Mutations in a minibinder against a Janibacter chagasin domain protein

Target sequence: MTLRTNVVVGVLALTLSACSSVRLGGQDPTDELPSPSEAMQQAGLELPAGATDVTITSSDLPDREHAWALAFTAPRVEAEAVCEPMGGAGRQSFVPKMHQELLGDVEAGPETRGCSASTGNGGLWGRFVLIEPGDPATVHVSLQQLTR

Starting binder sequence: MSLKDEKMIERKALKEARKGKKSFKVKDSEGNEYEMSLKEMVKLGKKEYAIFKMKDAEGHAQEDIVNISDIE

This is the structural model for those sequences.
């Protein structure tokens, strides 16, 4: 498995005013990484309004157009609601192999909840959410778009 | 469910789906029982993926995407 440098996204508003100075030599990883909210929306999910400590990283996995790992903390009700587009949260006692590759050391257990689903809109996406026990809850999200 | 369980279960699930079974039951090495079905086969370029639905004993359903070359 190839390890990739994680890139935290906070990039935004200045890109429009700096169009004449765009850096294109070898693609800056931060320029390619969407905001956490944008990444969630591309996969048909919503980042909770109450989310804090939000991170997003990208990995270079075989046969993926995108592979984004997100983590955040949210009030329990909002954390559970992340799973509503996928049929709601339930007991999630394991991490599927494709999502474990991206999420690394994240572990499921007897008290973790979450959801897993696919979508064909805009390509085939694998979507996985793991919600740790507690309130507020830590949430891990794996979003992977498969290449043609 | 362990990673070994997952791969073994996926291999079995693909075999059962190719026999035309609509749904079937599997167990992991810890004795947990799941009801599985093949939702869809998707071809992306030269790669082929199986999308499985899996429901646990509590009725919680989830989907898993498997590249069939990884399990055959």
């Amino acid at each position: 498995m190839t390890l990739r440098t994680n890139v935290v996204v906070g990039v935004l508003a200045l890109t429009l005013s700096a169009c004449s100075s765009v850096r294109l030599g070898g693609q800056d990883p931060t320029d390619e990484l969407p905001s956490p909210s944008e990444a969630m929306q591309q996969a048909g999910l919503e980042l909770p309004a109450g989310a804090t400590d939000v991170t997003i990283t990208s990995s270079d996995l075989p046969d993926r157009e995108h592979a984004w790992a997100l983590a955040f903390t949210a009030p329990r009700v909002e954390a559970e609601a992340v799973c509503e587009p996928m049929g709601g949260a339930g007991r999630q006692s394991f991490v599927p192999k494709m999502h474990q590759e991206l999420l690394g050391d994240v572990e499921a257990g007897p008290e973790t909840r979450g959801c897993s689903a696919s979508t064909g809109n805009g390509g085939l996406w694998g979507r996985f959410v793991l919600i740790e026990p507690g309130d507020p809850a830590t949430v891990h999200v794996s979003l992977q778009q498969l290449t043609r | 469910m362990s990673l070994k369980d997952e791969k073994m279960i996926e291999r079995k699930a693909l075999k059962e789906a190719r026999k035309g079974k609509k749904s079937f039951k599997v167990k992991d090495s810890e004795g947990n029982e799941y009801e599985m079905s093949l939702k869809e086969m998707v071809k992306l370029g030269k790669k082929e993926y199986a999308i499985f639905k899996m429901k646990d004993a509590e009725g919680h359903a989830q989907e898993d995407i498997v590249n069939i070359s990884d399990i055959e």

The target is a proteinase inhibitor I42 chagasin domain-containing protein from Janibacter, possibly a single domain of it, and the binder has 72 residues. The binder's fourth strand pairs with the target strand running from Gly114 to Ser118. On one side, the binder's N-terminus and first helix meet target Phe94, Pro96 and Lys97. On the other, its second and third strands cover target Leu124 and Leu146 and reach target Asp63 and Arg148. All structures and binding outcomes described here come from computation, and none has been measured.

Trial 1. The binder takes isoleucine in place of Met1 and glutamate in place of Gln62. Met1 rests on target Phe94, while Gln62, in the fourth strand, hydrogen-bonds to target Gln92 and lies against Ser116. The pair is predicted to be very harmful relative to the starting design. No reliable bound structure emerges. Either a shorter reach toward Phe94 or a new charge beside the paired strands could be responsible.

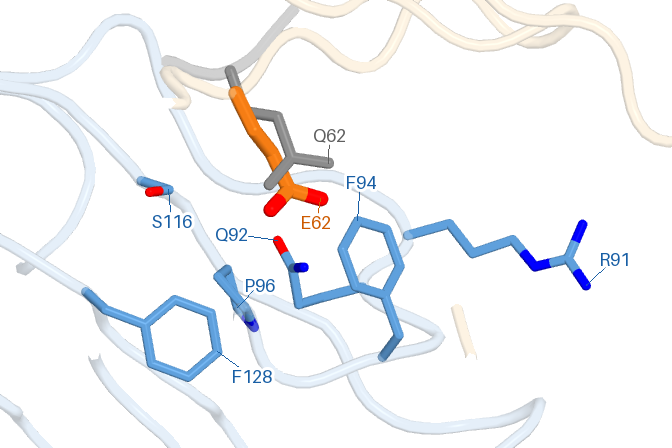
Glutamate in place of Gln62, overlaid on the earlier pose near target Gln92 and Ser116, with the old side chain gray, the new one orange and target residues blue. Each close-up shows one of several predicted models, with close polar atoms joined by dashes; the text counts only contacts that most of the models share.

Trial 2. The fourth strand receives glutamine in place of His60 and histidine in place of Asn67. His60 contacts target Gly90 and hydrogen-bonds to the Gly114 backbone, while Asn67 only grazes target Asp63. This variant is expected to be a much weaker binder. Gln60 stays against Gly90 without the hydrogen bond, His67 finds no lasting partner, and binder Gln62 leaves target Ser116. The strand may be less well seated, though either mutation could cause that.

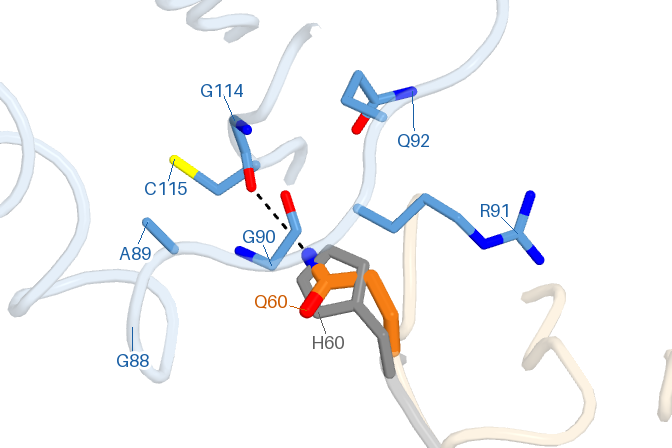
Glutamine in place of His60, with target Gly90 and Gly114.

Trial 3. Aspartate in place of His60 is tested alone, removing the ring that meets target Gly90 and Gly114. The change is predicted to be very harmful. Asp60 forms a salt bridge with target Arg91, but the backbone pairing between binder Glu63 and target Ser116 is lost. The new charge pair appears to come with a shifted pose that costs more than it gains.

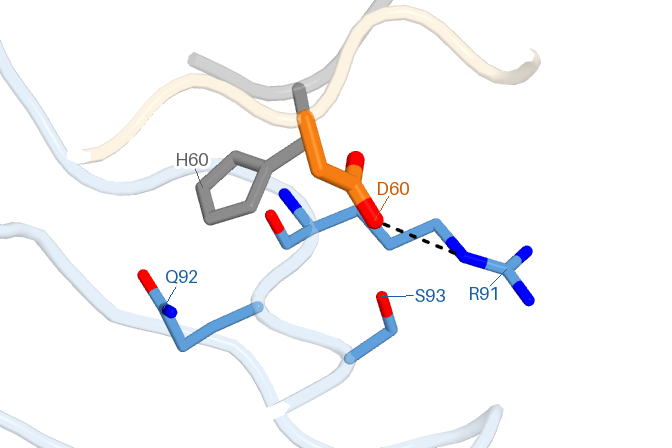
Aspartate in place of His60 near target Arg91, with the old binder overlaid on the new pose.

Trial 4. Valine in place of Met1 accompanies tyrosine in place of Glu63. Met1 touches target Phe94. Binder Glu63 pairs through its backbone with target Ser116, lies on Ala117, and hydrogen-bonds to the backbone and side chain of Ser118. A much weaker binder is expected, and it cannot be placed on the target with confidence. Tyrosine probably cannot reproduce the carboxylate's bonds to Ser118, although the valine may also contribute.

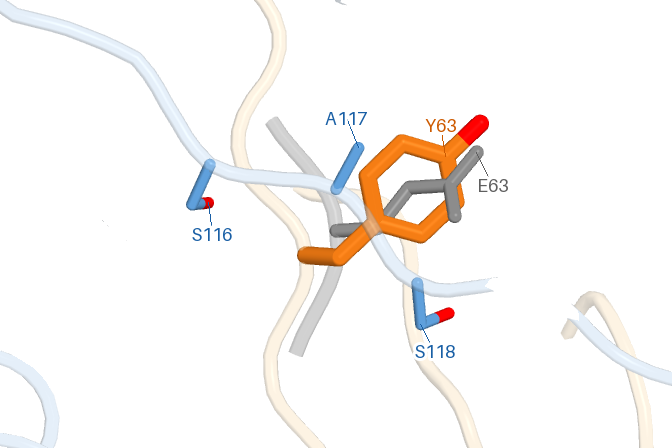
Tyrosine in place of Glu63, beside target Ser116, Ala117 and Ser118.

Trial 5. The third strand carries glutamate in place of Tyr49, whose ring rests on target Leu146. This mutation is predicted to be highly harmful. The bound arrangement becomes uncertain, plausibly because a charged group that prefers water is a poor substitute for an aromatic ring against leucine.

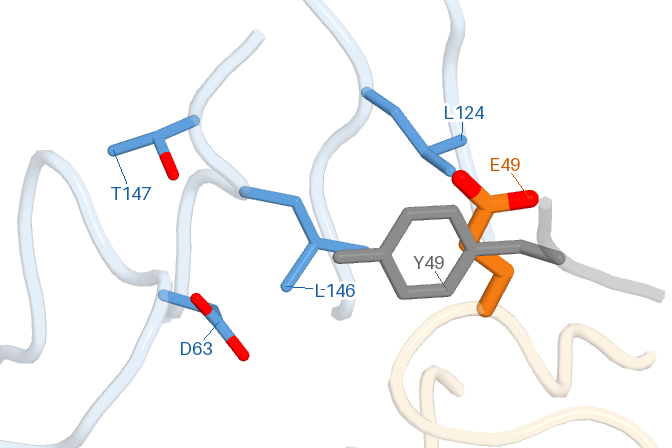
Glutamate in place of Tyr49, overlaid on the earlier pose near target Leu124 and Leu146.

Trial 6. The mutations are arginine in place of Leu44 and isoleucine in place of Glu63. Leu44, in the second strand, touches target Leu124, Leu146, Thr147 and Arg148, and Glu63 bonds to target Ser116 and Ser118. The result is expected to be a weaker binder. Arg44 keeps its neighbors except Leu124, while Ile63 leaves the target strand for Phe94 and Pro96. A salt bridge appears between binder Glu10 and target Lys97, but such gains seem not to repay the lost strand bonds.

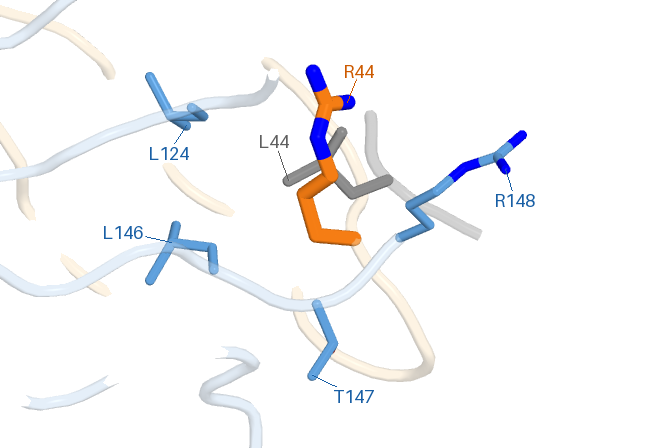
Arginine in place of Leu44, with target Leu124, Leu146, Thr147 and Arg148.

Trial 7. Tryptophan in place of Met1 is combined with isoleucine in place of His60, altering the residues that meet target Phe94 and target Gly90 and Gly114, respectively. Together they are predicted to be harmful. Trp1 lies on target Lys97 and Ile60 on target Arg91 and Ser93, while binder Leu3 and Glu6 lose contacts around target Pro96 and Lys97. This suggests that the binder shifts and loosens the hold of its first helix.

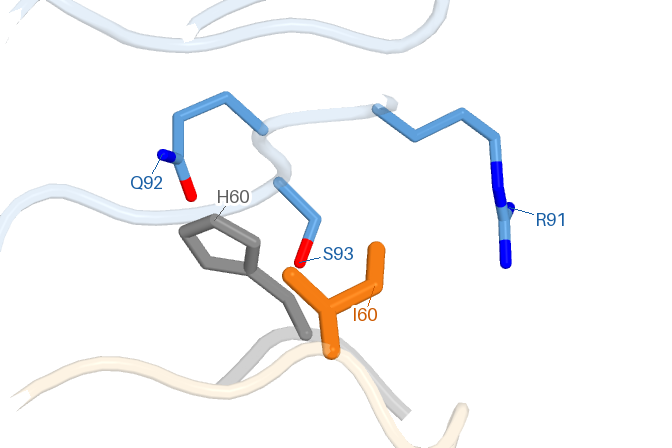
Isoleucine in place of His60 near target Arg91 and Ser93, with the old binder overlaid on the new pose.

Trial 8. The binder takes arginine in place of Lys39, a second-strand residue that brushes target Ser118, and isoleucine in place of Gln62, the partner of target Gln92. The combination is predicted to be very harmful. Arg39 gains hydrogen bonds to Ser118, and Ile62 contacts target Phe94 and Ser116 but cannot bond to Gln92. That loss, along with the departure of binder Val42 from target Leu124, may outweigh the additions.

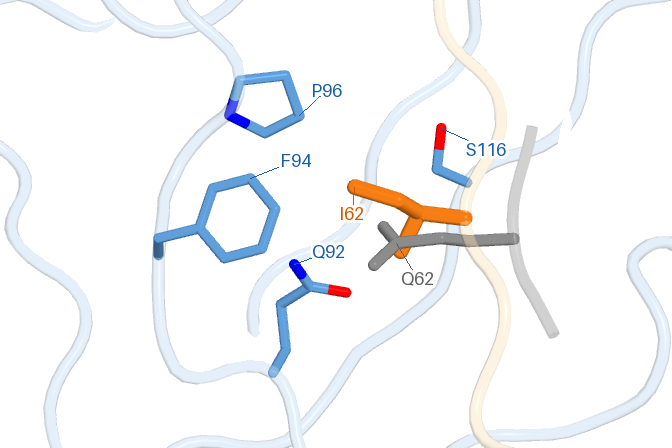
Isoleucine in place of Gln62, among target Gln92, Phe94 and Ser116.

Trial 9. Methionine in place of Glu63 is the only mutation, at the residue bonded to target Ser116 and Ser118. The variant is expected to be a far weaker binder, and it has no dependable bound pose. Methionine is long and flexible like glutamate, so the missing carboxylate is the likely cause.

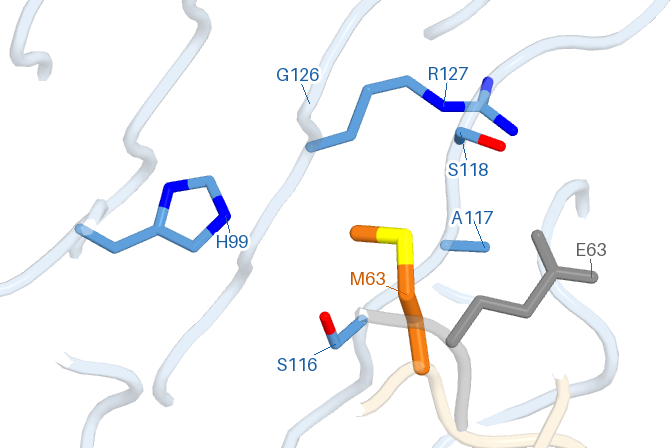
Methionine in place of Glu63, with target Ser116, Ala117 and Ser118.

Trial 10. Asparagine in place of Glu63 puts a shorter, neutral polar group at the same contact with target Ser116 and Ser118. It is predicted to be very harmful. Asn63 touches target Phe94 and Ser116 without the former hydrogen bonds, and binder His60 and Gln62 lose their bonds to target Gly114 and Gln92. Polarity alone seems insufficient, and glutamate's reach and charge may keep the whole strand aligned.

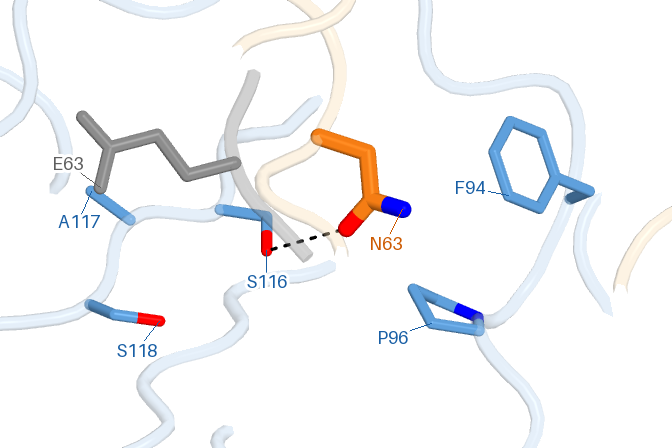
Asparagine in place of Glu63, near target Phe94, Ser116 and Ser118.

Trial 11. Glycine in place of Lys47 comes with tryptophan in place of His60. Lys47, in the third strand, forms a salt bridge with target Asp63, and His60 meets target Gly90 and Gly114. A weaker binder is expected. Trp60 spreads over target Gly88, Ala89, Gly90 and Cys115 without bonding to Gly114, and Gly47 makes no stable contact. The broader packing apparently fails to make up for the polar interactions removed.

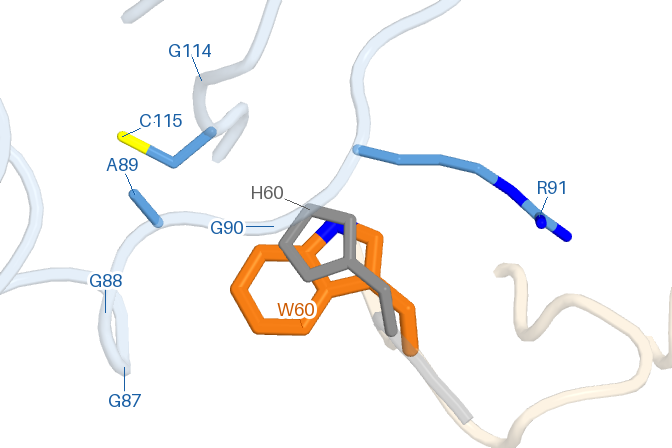
Tryptophan in place of His60, with target Gly88, Ala89, Gly90 and Cys115.

Trial 12. The fourth strand carries tyrosine in place of Gln62, which engages target Gln92 and Ser116. The mutation is predicted to be highly harmful. Tyr62 settles on target Phe94 and Pro96, from which binder Met1 and Glu6 withdraw. The ring probably competes for a surface the binder already covers, while giving up the bond to Gln92.

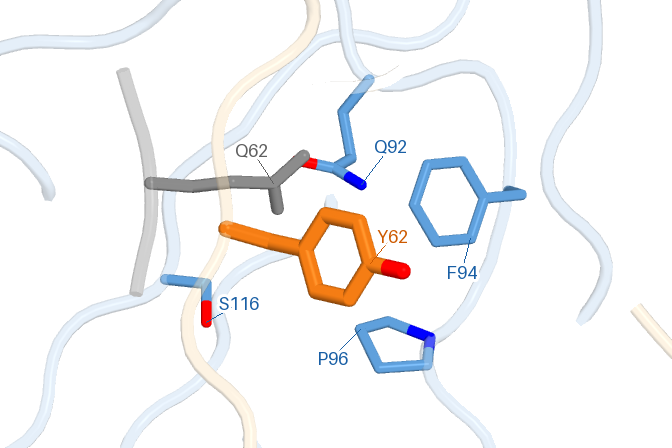
Tyrosine in place of Gln62, near target Gln92, Phe94 and Pro96.

Trial 13. Valine in place of Asp64 changes a fourth-strand residue that makes only glancing contact with target Pro96. This design is expected to be a much weaker binder. No trustworthy pose is obtained, and the slight original contact does not explain so large an effect.

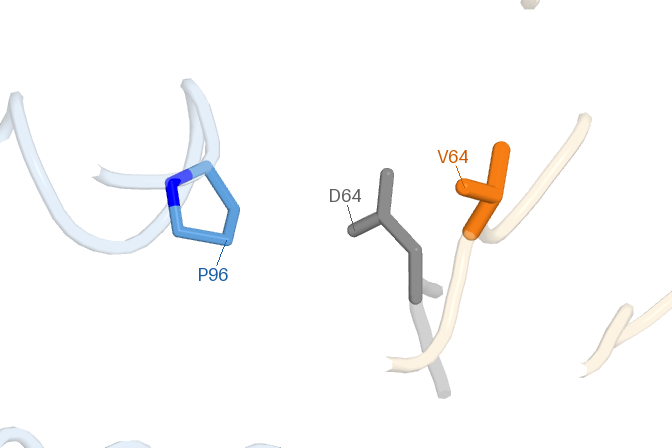
Valine in place of Asp64, overlaid on the earlier pose beside target Pro96.

Trial 14. The mutations are leucine in place of Gly45, a loop residue just within reach of target Arg148, and isoleucine in place of Lys47, the salt-bridge partner of target Asp63. They are predicted to be very harmful, leaving the binder's position unresolved. Isoleucine cannot form the salt bridge, and leucine may strain a turn suited to glycine, but the effects cannot be separated.

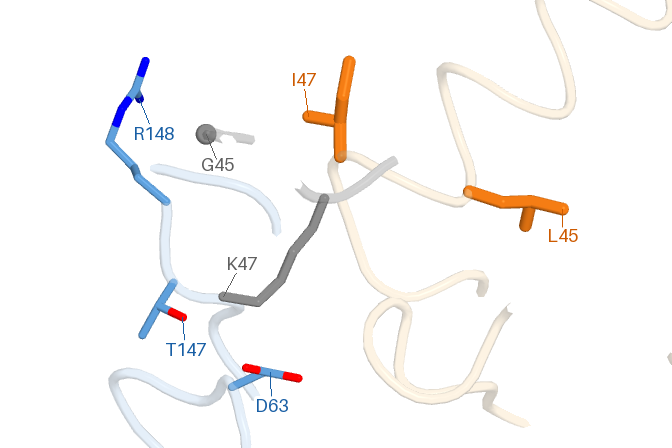
Isoleucine in place of Lys47 and leucine in place of Gly45, overlaid on the earlier pose near target Asp63 and Arg148.

Trial 15. Aspartate in place of Glu58 shortens an acidic loop residue that lightly touches target Arg91. The mutation is predicted to be helpful, and this variant becomes the running best. Asp58 remains only marginally in contact with Arg91, so the contacts do not account for the gain. One possibility is that aspartate, which is common in turns, steadies the loop leading into the fourth strand.

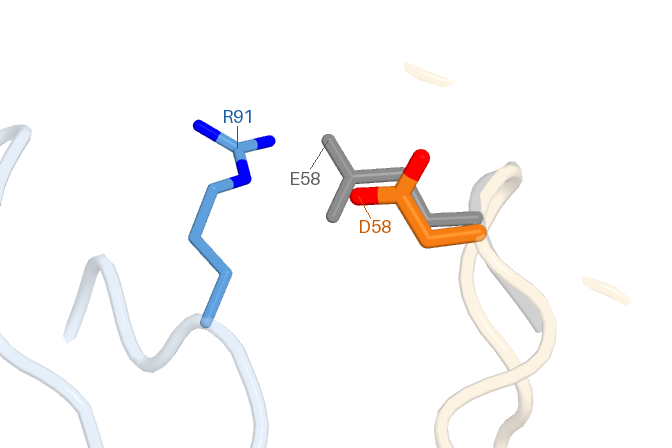
Aspartate in place of Glu58, beside target Arg91.

Trial 16. With Asp58 carried forward, the binder takes isoleucine in place of Val42 and phenylalanine in place of Tyr49. The old residues lie against target Leu124 and Leu146, respectively. The variant is expected to be a much weaker binder than the running best. Both new residues keep the same partners, which leaves the loss unexplained. The added bulk at position 42 or the missing hydroxyl at position 49 could matter.

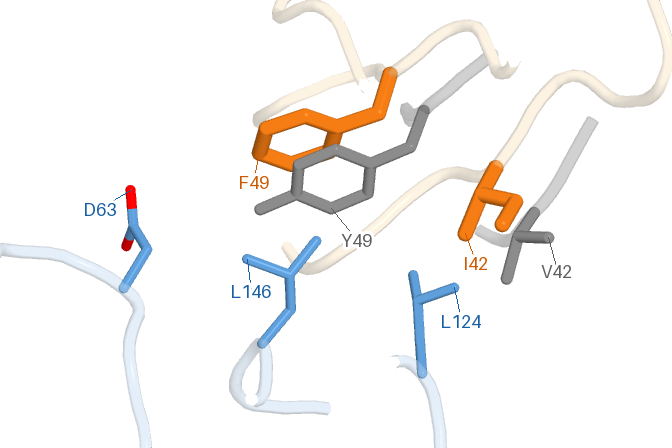
Phenylalanine in place of Tyr49 and isoleucine in place of Val42, with target Asp63, Leu124 and Leu146.

Trial 17. Phenylalanine in place of His60 exchanges the ring that, in the running best, rests on target Ala89 and Gly90. The exchange is predicted to be very harmful. Phe60 touches the same residues, so the contacts offer no clear cause. Histidine's compact, polar ring may suit this stretch of target backbone better than a hydrocarbon ring does.

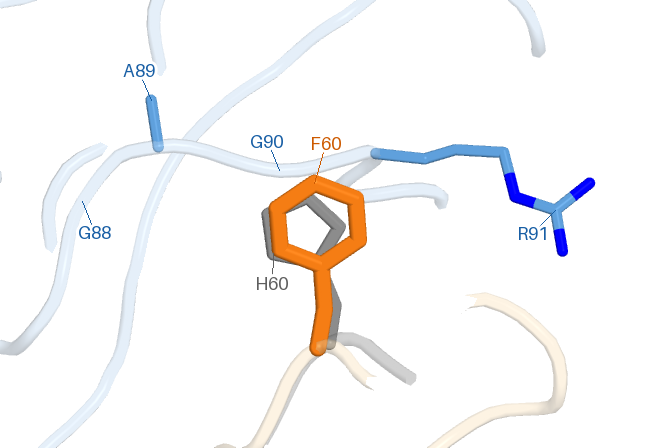
Phenylalanine in place of His60, near target Ala89 and Gly90.

Trial 18. Phenylalanine in place of Glu10 is paired with isoleucine in place of Asp64. Glu10, in the first helix, has no consistent target contact, and Asp64 skims target Pro96. The pair is predicted to be helpful, and both mutations join Asp58 in the running best. Ile64 packs against target Phe94 and Pro96, while Phe10 has no steady partner on the target. Binder Glu6, Ile65 and Asp70 gain contacts with target Phe94, Met98 and Lys97, respectively, although binder Leu3 leaves Lys97 and Leu44 leaves target Leu124. Better coverage of the nonpolar patch is a plausible reason. However, valine alone at position 64 is predicted to be very harmful, so hydrophobicity is not enough. Isoleucine's extra reach, the accompanying Phe10 or both may be needed.

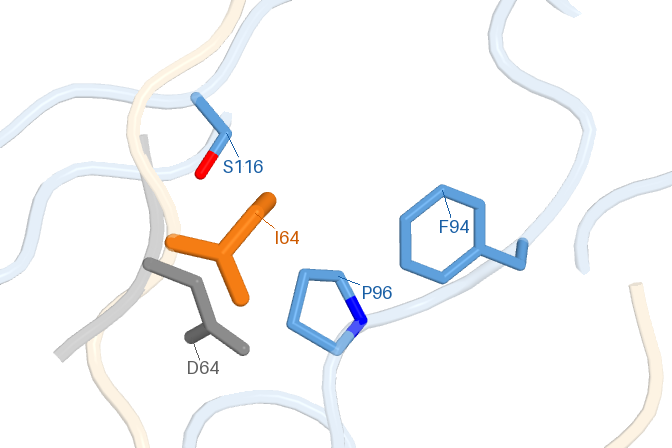
Isoleucine in place of Asp64, with target Phe94, Pro96 and Ser116.

Trial 19. The second strand receives methionine in place of Leu44, which now touches target Leu146 and Arg148. The mutation is predicted to be harmless but brings no clear benefit, so the running best keeps leucine. Met44 retains those neighbors and adds target Thr147, and binder Ile51 reaches target Leu124. The position seems to accept another nonpolar side chain of similar size.

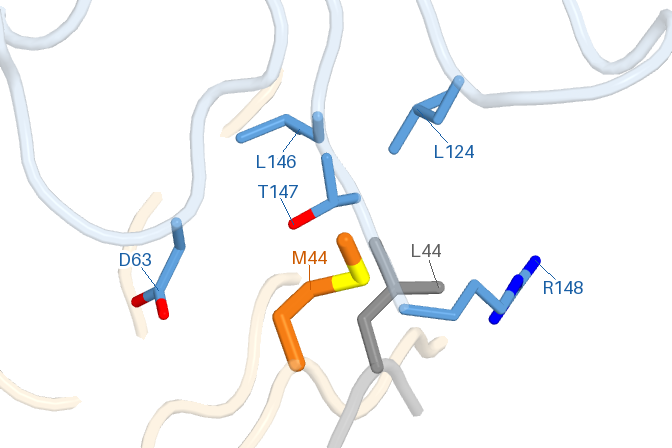
Methionine in place of Leu44, among target Leu146, Thr147 and Arg148.

The best design overall is that of trial 18, with phenylalanine in place of Glu10, aspartate in place of Glu58 and isoleucine in place of Asp64. It is expected to be a much stronger binder than the starting design, and its interface is modelled with confidence.

Final binder sequence: MSLKDEKMIFRKALKEARKGKKSFKVKDSEGNEYEMSLKEMVKLGKKEYAIFKMKDADGHAQEIIVNISDIE

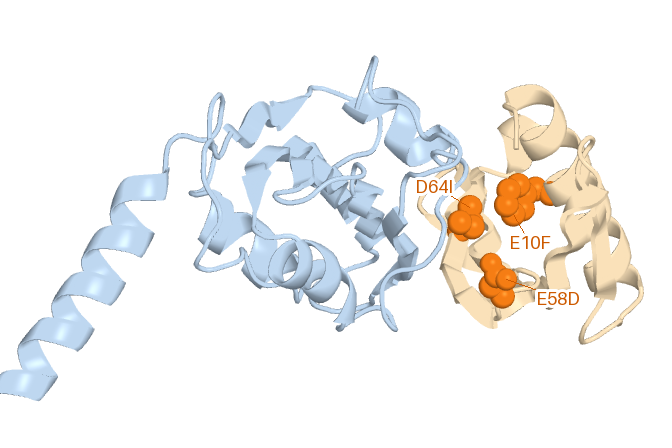
The whole final complex, with the target pale blue, the binder pale orange and the side chains that differ from the start as orange spheres.

The predictions favor a binder whose fourth strand meets the target strand with closely matched polar side chains. Binder Glu63 pairs with target Ser116 and bonds to Ser118, binder Gln62 bonds to target Gln92, and binder His60 lies on target Ala89 and Gly90 while bonding to the Gly114 backbone. Every variant that replaces one of these residues is expected to be a weaker binder, including single mutations at each position.

Around that strand, the predictions favor well-fitted nonpolar packing. Binder Met1, Met54 and Ile64 cover target Phe94, with Ile64 and Glu6 also on Pro96, although isoleucine at position 64 is supported only together with Phe10. Binder Val42 and Ile65 cover target Leu124, while Tyr49 and either leucine or methionine at position 44 cover target Leu146. At the edges, the preferred design pairs binder Lys47 with target Asp63 and binder Asp70 with target Lys97, though Asp70 also lies near the like charge of target Glu101. Aspartate is preferred to glutamate at binder position 58.

The predictions disfavor an acidic residue at binder position 49 or 60, an aromatic ring at position 62, and new contacts gained at the expense of the strand's hydrogen bonds. They also give no assurance that a conservative mutation is safe, since Ile42 with Phe49 keeps the same target partners and is still predicted to be very harmful.